The target is an Mth938-like domain-containing protein from Alphaproteobacteria.

Target sequence: MTTPTDKTLPMPDPSERQVIQSYGDGGFRVSNVRHDGAIIVTASRTVAWADAAVAALAPETMAEEIDVLVIGCGTRATFVTPAIRETFKRRGVALEVADTPAACRTYNILLSEGRRVAAALLPVP

Starting antibody Fv, with heavy and light chains each numbered sequentially: VH: EVQLVESGGGLVKPGGSLRLSCAASGFTFSKHNMHWVRQAPGKGLEWVSSILAINNDTYYADSVKGRFTISRDNSGNSLFLQMNSLRVEDTAVYYCARQKLEKKGGKWEARIDNWGQGTLVTVSS VL: QSVLTQTPSASGTPGQRVTISCSGSRSIELSDSAYWFQQFPGAAPQLLIYRGDKRHSGVPARFSGSKSDTSASLAISGLRSEDEAHYYCAALDLSQLGVVFGGGTKVTVL

Co-folded model of the target and the binder:
């Protein structure tokens, strides 16, 4: 279980895709690399999420073809408008919205099932 | 050939504990997600727990959270389920199942494709 | 109650087509993760269909799956006596981060 109290996480296989290992203290550890602030994670890369705003997300933001975008809204989930969901749906992208801890686990399980998934994550303390 | 063999089932009183094992062979055990699924006598299938290959994240049905612990030993090709605080409603045949992940034509696919024959757990006074 | 709803039974005569449905909430990944399993009495489940409409290796073509956002269907064409079994749908439920099973459908061949 990947929780804030779990100090030891399995090391990912270097040939594996980008896996979220931990969150907290304003950032994330993804495939052994610490990232401060909000991030966008895909199977191939992890980058800073400059705008850090759900309303600014568009399918083009992900830089690769995906079927699911997981949105981590920080300490609690927030509402995502039907208009935003429809914009992504027209491109064949489902949105999954949750607080950031749940979003990290959702991303990892979808990745582990071979899904084309990305995560846009706001940090938590 | 792929084989999954469960063991460790038996009769136990309510409040007791039991540890199930699943011996795997015929595939690279460490590369696949694994699941426990149970079936009470005369009833349908109920998912119990999963463990991911990519990072050993664990997931549990609400009915077993806090009482059951899934784990794996990749060097020994074995999956485990530690069951504590057992209740009469935990009486079931427990199956282990493999979720095969493979890349076909450049695309990843996952499927729950192999099951063991199950081990019976009976919780009774 | 089950997060995935199946009718409890279906029947047909040899040669007929039987369709089994499975439905659930939007949080369930039926279109992208739906499974169909066949289970004979006393035996472990066997995979028929994955990801809604993909046939597992060795499964006869008379078994086919279809899918939408909140539902999935299994069709058995050319029904045979050996198809008498219980059939379960399953899918990933993102609200619970786990697999969910339908209650099962007993198919009877008359």

All structures, and all judgments of whether a mutation raises, lowers or preserves binding, are computed rather than measured.

Is heavy A110->T predicted to weaken or strengthen the antibody's grip on the target?

Result: Strengthen it. This design becomes the baseline, the best so far, from which each new design is made and against which it is judged. In CDR-H3, alanine and threonine both rest against target E113, and heavy I54 now also reaches target L111. The larger threonine may fit more snugly.

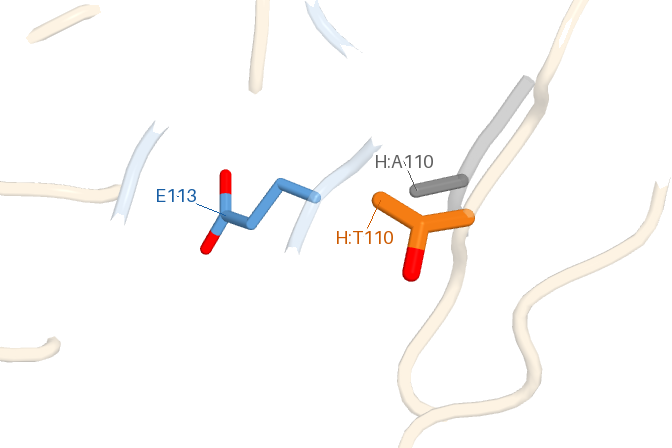
Heavy A110->T beside target E113, with the old side chain gray, the new one orange and the target blue. Here and below, any dashes link polar atoms that lie close in one sampled model; the description keeps to bonds found in a majority of the models.

Would light L97->F be expected to disrupt binding?

Result: Yes, severely, so leucine stays. In CDR-L3 it lies against target R105 and T106. With phenylalanine the antibody docks differently, placing the ring against target V19, N108 and S112, which suggests that the original site cannot accommodate it.

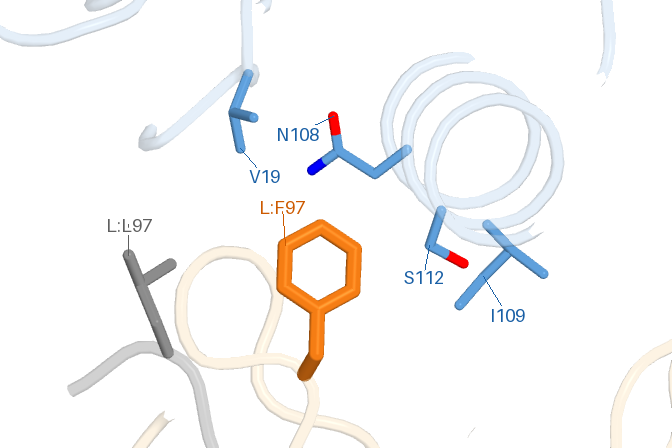
Light L97->F near target V19, N108, I109 and S112, with the old binder laid onto the new pose.

Is it true, as a colleague thinks, that light L92->M is predicted to bind more poorly than the baseline?

Result: Yes, far more poorly, and it is dropped. This CDR-L3 leucine only grazes target I109, L110 and E113, whereas methionine settles against I109. The contacts do not explain so large a loss.

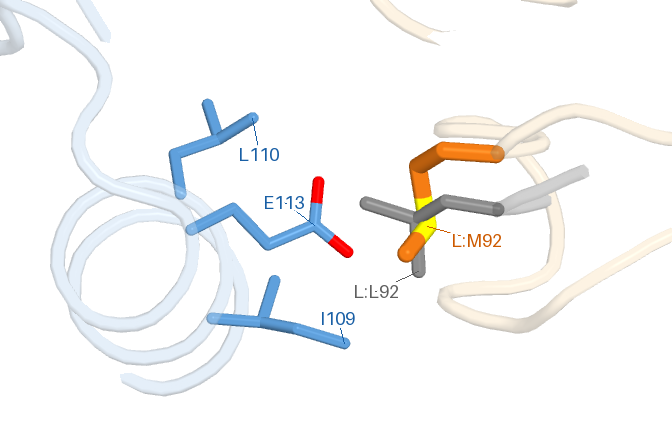
Light L92->M beside target I109, L110 and E113.

Would heavy L52->I count as an affinity-maturing mutation?

Result: No, it erodes predicted affinity, and the baseline stands. Both isomers contact target N108, I109 and S112 from CDR-H2. The design even adds contacts from heavy I54 to target N108 and from light L97 to target I109, so lost contacts are not the explanation. Branching nearer the backbone may suit this helical surface less well.

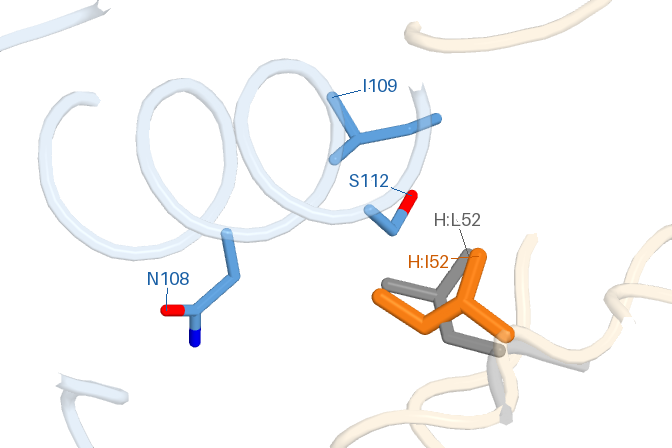
Heavy L52->I beside target N108, I109 and S112.

What impact does heavy L52->K have on computed binding strength?

Result: It decreases sharply, and lysine is discarded. Where leucine sits against target N108, I109 and S112, the lysine design has no reliable placement, so its contacts cannot be read. A plausible cause is the cost of burying a positive charge without an acidic partner.

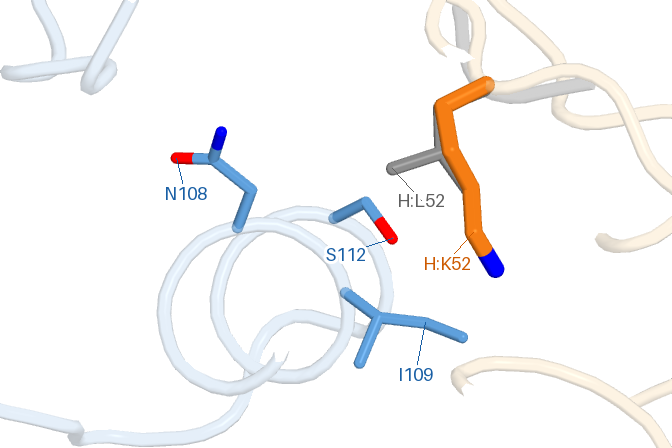
Heavy L52->K laid onto the earlier design's pose, near target N108, I109 and S112.

Is heavy L52->Q harmful or helpful?

Result: Harmful, by prediction, so leucine remains. Glutamine replaces leucine's packing with hydrogen bonds to target S112 and the backbone of N108. The pose shifts: heavy I54 leaves target L111, while light L92 and L97 meet target E113 and I109, respectively. Taken with isoleucine and lysine, this suggests that both leucine's shape and its nonpolar character matter.

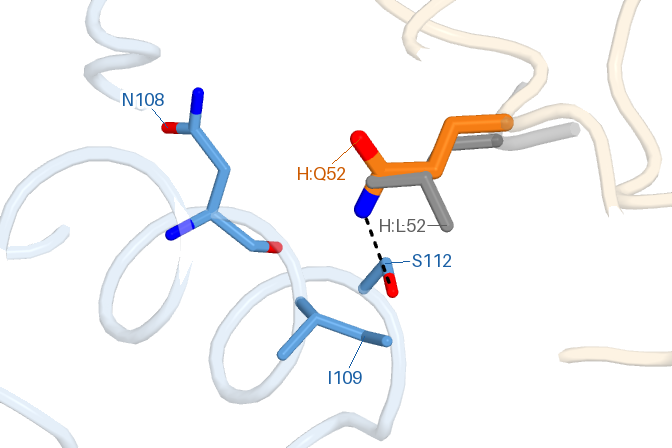
Heavy L52->Q beside target N108, I109 and S112.

Does heavy Y59->V weaken or strengthen the modelled grip?

Result: It weakens it greatly and is not kept. The CDR-H2 tyrosine lies against target R105 and I109 and hydrogen-bonds to the R105 backbone. Valine, short and lacking a hydroxyl, only brushes I109. The antibody shifts and heavy D57 loses its hydrogen bond to target N108, so the tyrosine probably helps anchor the loop.

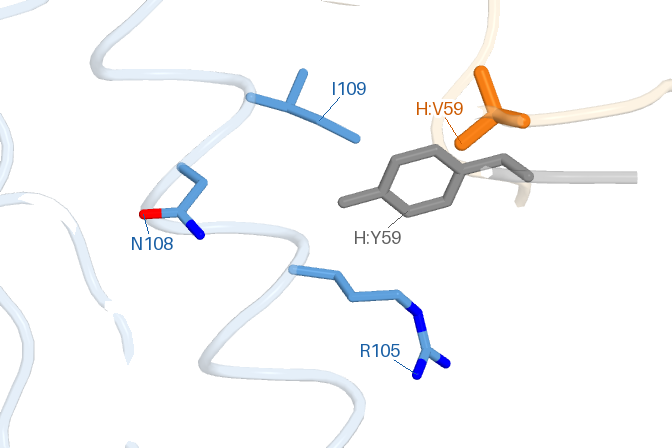
Heavy Y59->V beside target R105, N108 and I109.

Would heavy N33->H disrupt binding to the target?

Result: Yes, predicted binding suffers, and asparagine is retained. Its hydrogen bond from CDR-H1 to target S112 gives way to simple packing. In the shifted pose, heavy I54 loses target L111 and S112. A new hydrogen bond from heavy N55 to the target I20 backbone and a contact from light L92 to target E113 apparently fail to compensate.

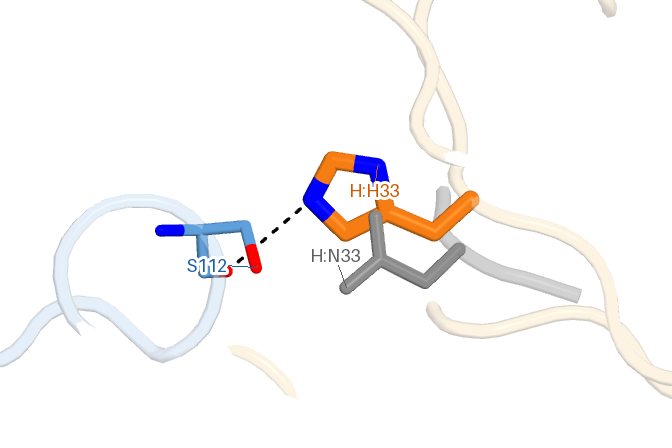
Heavy N33->H beside target S112.

A colleague expects light L30->I to bind more poorly than the baseline. Does the prediction agree?

Result: No, it indicates stronger binding, and this design becomes the baseline. Neither residue keeps a consistent contact with the target, so the contacts leave the gain unexplained. An indirect effect on the shape of its loop, CDR-L1, is possible.

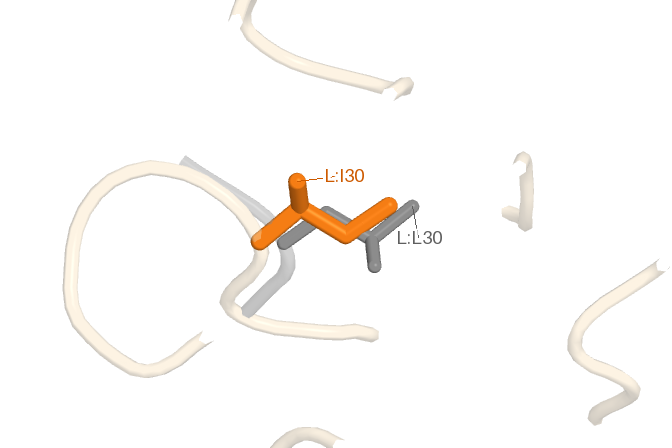
Light L30->I, with no target residue close enough to be drawn.

Would heavy Q99->Y be considered affinity-maturing?

Result: No, computed affinity falls steeply, and glutamine stays. Both residues hydrogen-bond to target E113 from CDR-H3. Tyrosine also presses against E113, and heavy T110 gains a hydrogen bond to that residue's backbone. These additions do not account for the loss, though the bulky ring may crowd its surroundings.

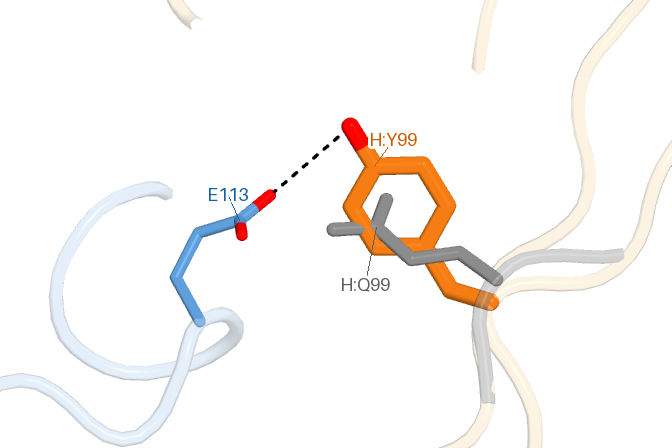
Heavy Q99->Y beside target E113.

How does heavy A53->S affect predicted binding strength?

Result: It is essentially unaffected, and the baseline is unchanged. Neither alanine nor serine steadily touches the target from this CDR-H2 position, so the added hydroxyl seems to have little to gain or disturb.

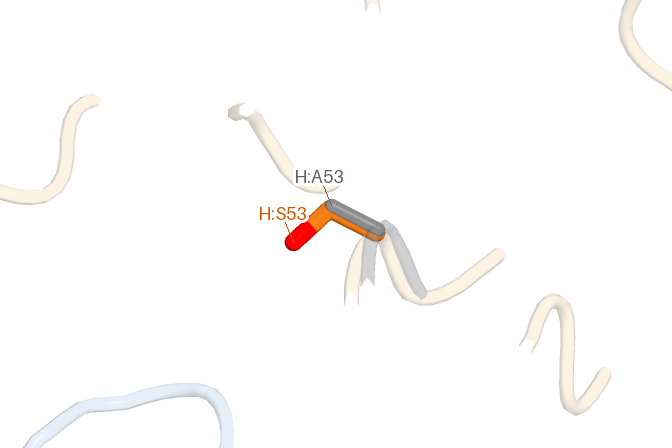
Heavy A53->S, with no target residue near enough to be shown.

Is heavy W108->Y predicted to be harmful or helpful?

Result: Neither, apparently, and tryptophan is kept. In the baseline, this CDR-H3 residue leans on target M11, D13 and P14, whereas tyrosine rests on target G114. Either aromatic ring seems able to find a comparable resting place.

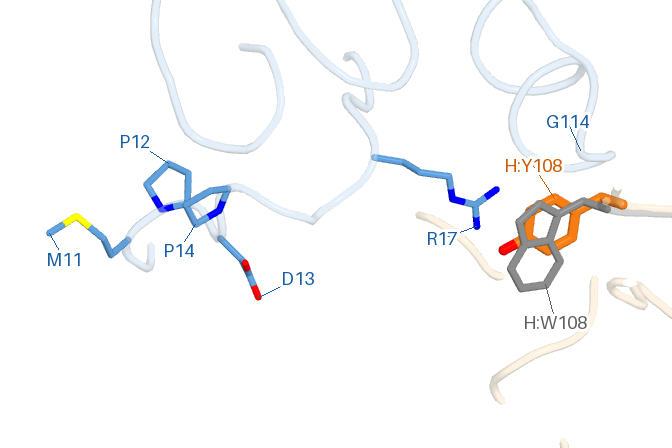
Heavy W108->Y among target M11, P12, D13, P14, R17 and G114.

Would heavy N55->R loosen or tighten the antibody's grip?

Result: It greatly loosens the predicted grip and is set aside. The CDR-H2 asparagine touches target V19. With arginine the antibody adopts a different pose, in which the new side chain hydrogen-bonds to the target G114 backbone and lies against target R116, another positive charge. Arginine may be too long for the original site, and repulsion probably burdens the new one.

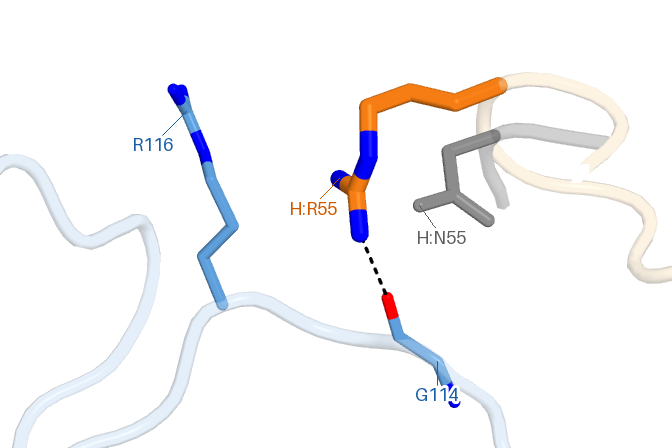
Heavy N55->R near target G114 and R116, with the old binder laid onto the new pose.

Would heavy K103->R disrupt binding?

Result: No, modelled binding looks undisturbed, and the baseline keeps lysine. This CDR-H3 lysine has no lasting target contact, while arginine hydrogen-bonds to the backbone of target M11. A bond to a possibly mobile loop may be worth little.

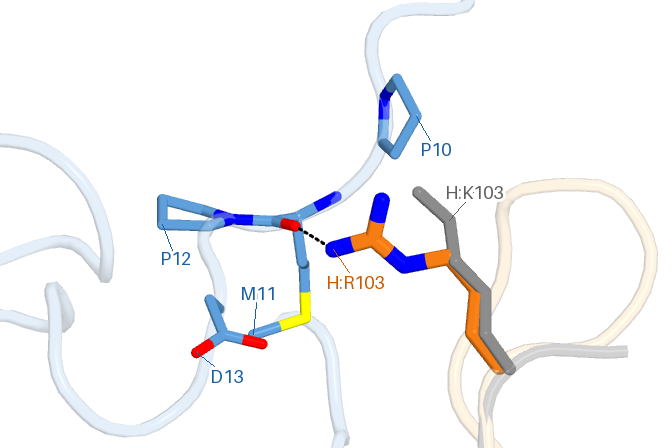
Heavy K103->R near target P10, M11, P12 and D13.

Is a colleague justified in expecting heavy L52->A/T58->L/L101->I/T110->W to bind more poorly than the baseline?

Result: Yes, predicted binding is much poorer, and none of these mutations is carried forward. In CDR-H2, alanine gives up leucine's packing and merely skims target S112, while heavy position 58 loses its backbone hydrogen bond to target R105. In CDR-H3, position 101 remains a marginal contact, and tryptophan extends the packing at 110 from target E113 to include R115.

Hydrogen bonds from heavy N33 to target S112 and from heavy Y59 to target R105 also vanish, although heavy I54 gains target R17 and light L97 gains target I109. Damage around CDR-H2 is a likely cause, but no single mutation can be blamed.

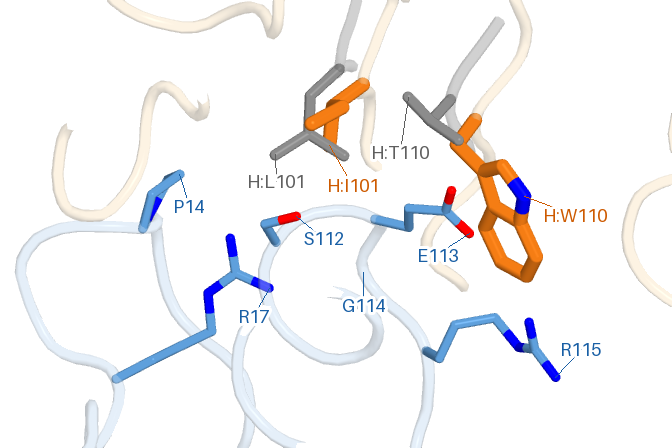
Heavy T110->W/L101->I among target P14, R17, S112, E113, G114 and R115.

Would heavy A53->S/T110->S with light E29->D/D32->E mature affinity?

Result: No, predicted affinity stays about flat, and the baseline holds. Heavy S53 still has no steady contact. Heavy S110 stays against target E113 and adds a hydrogen bond to its backbone. In CDR-L1, the shorter D29 keeps the salt bridge to target R115 and avoids the like charge of target E96, but light E32 loses its position's salt bridge while still touching R115. Heavy Q99 and W108 gain packing against target E113 and R17, respectively. Gains and losses may cancel.

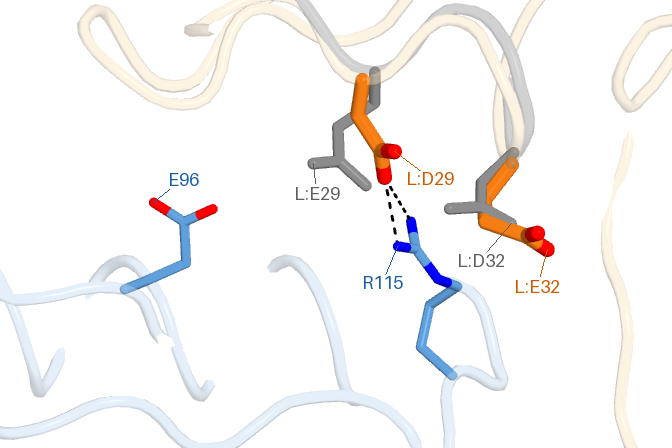
Light E29->D/D32->E beside target E96 and R115.

What is the impact of heavy N55->G/D57->N with light D32->Y/V99->Y on binding strength?

Result: Predicted binding strength increases, and this design becomes the baseline. In CDR-H2, glycine retains only a trace of the contact with target V19, while N57 preserves the hydrogen bond to target N108 and adds packing against it. Light Y32 gives up the salt bridge to target R115 but still lies against it, as aromatic rings often do with arginine. In CDR-L3, Y99 hydrogen-bonds to target E113, where valine has no stable contact. Any of these mutations could contribute, as none is tested alone.

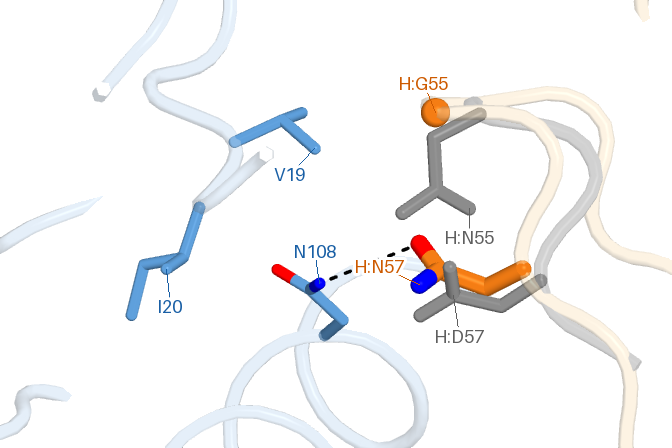
Heavy D57->N/N55->G near target V19, I20 and N108.

The best design overall combines heavy N55->G/D57->N/A110->T with light L30->I/D32->Y/V99->Y. It is predicted to bind far better than the starting antibody, and its interface is modelled with confidence.

Final sequence: VH: EVQLVESGGGLVKPGGSLRLSCAASGFTFSKHNMHWVRQAPGKGLEWVSSILAIGNNTYYADSVKGRFTISRDNSGNSLFLQMNSLRVEDTAVYYCARQKLEKKGGKWETRIDNWGQGTLVTVSS VL: QSVLTQTPSASGTPGQRVTISCSGSRSIEISYSAYWFQQFPGAAPQLLIYRGDKRHSGVPARFSGSKSDTSASLAISGLRSEDEAHYYCAALDLSQLGYVFGGGTKVTVL

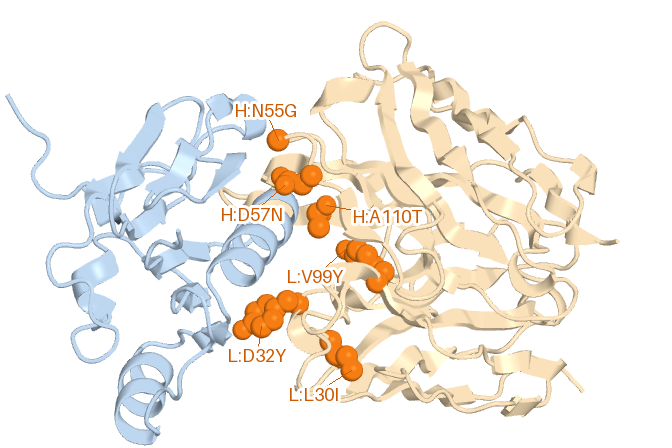
The whole final complex, with the target pale blue, the binder pale orange and side chains that differ from the start as orange spheres.

The predictions favor a binder that fits closely along the target's helical stretch from R105 to E113. Heavy L52 and light L97 supply nonpolar packing, and leucine beats every alternative tried at either position. Heavy Y59 contributes both an aromatic surface and a hydrogen bond. The amides of heavy N33 and Q99 suit target S112 and E113, respectively, better than the rings tried there.

Threonine is preferred to alanine at heavy 110, and light I30 and L92 are favored for reasons the contacts do not reveal. Heavy G55 and N57 with light Y32 and Y99 are supported only as a set. Target R115 is met by an acid at light 29 and by packing from light 32, while heavy 53, 103 and 108 tolerate the conservative swaps tried.

The predictions argue against a positive charge at heavy 52 or 55, aromatic bulk at light 97 or heavy 99, methionine at light 92, and shrinking heavy Y59 to valine. Extra contacts alone are a poor guide, and every design here that moves the pose is predicted to bind less well.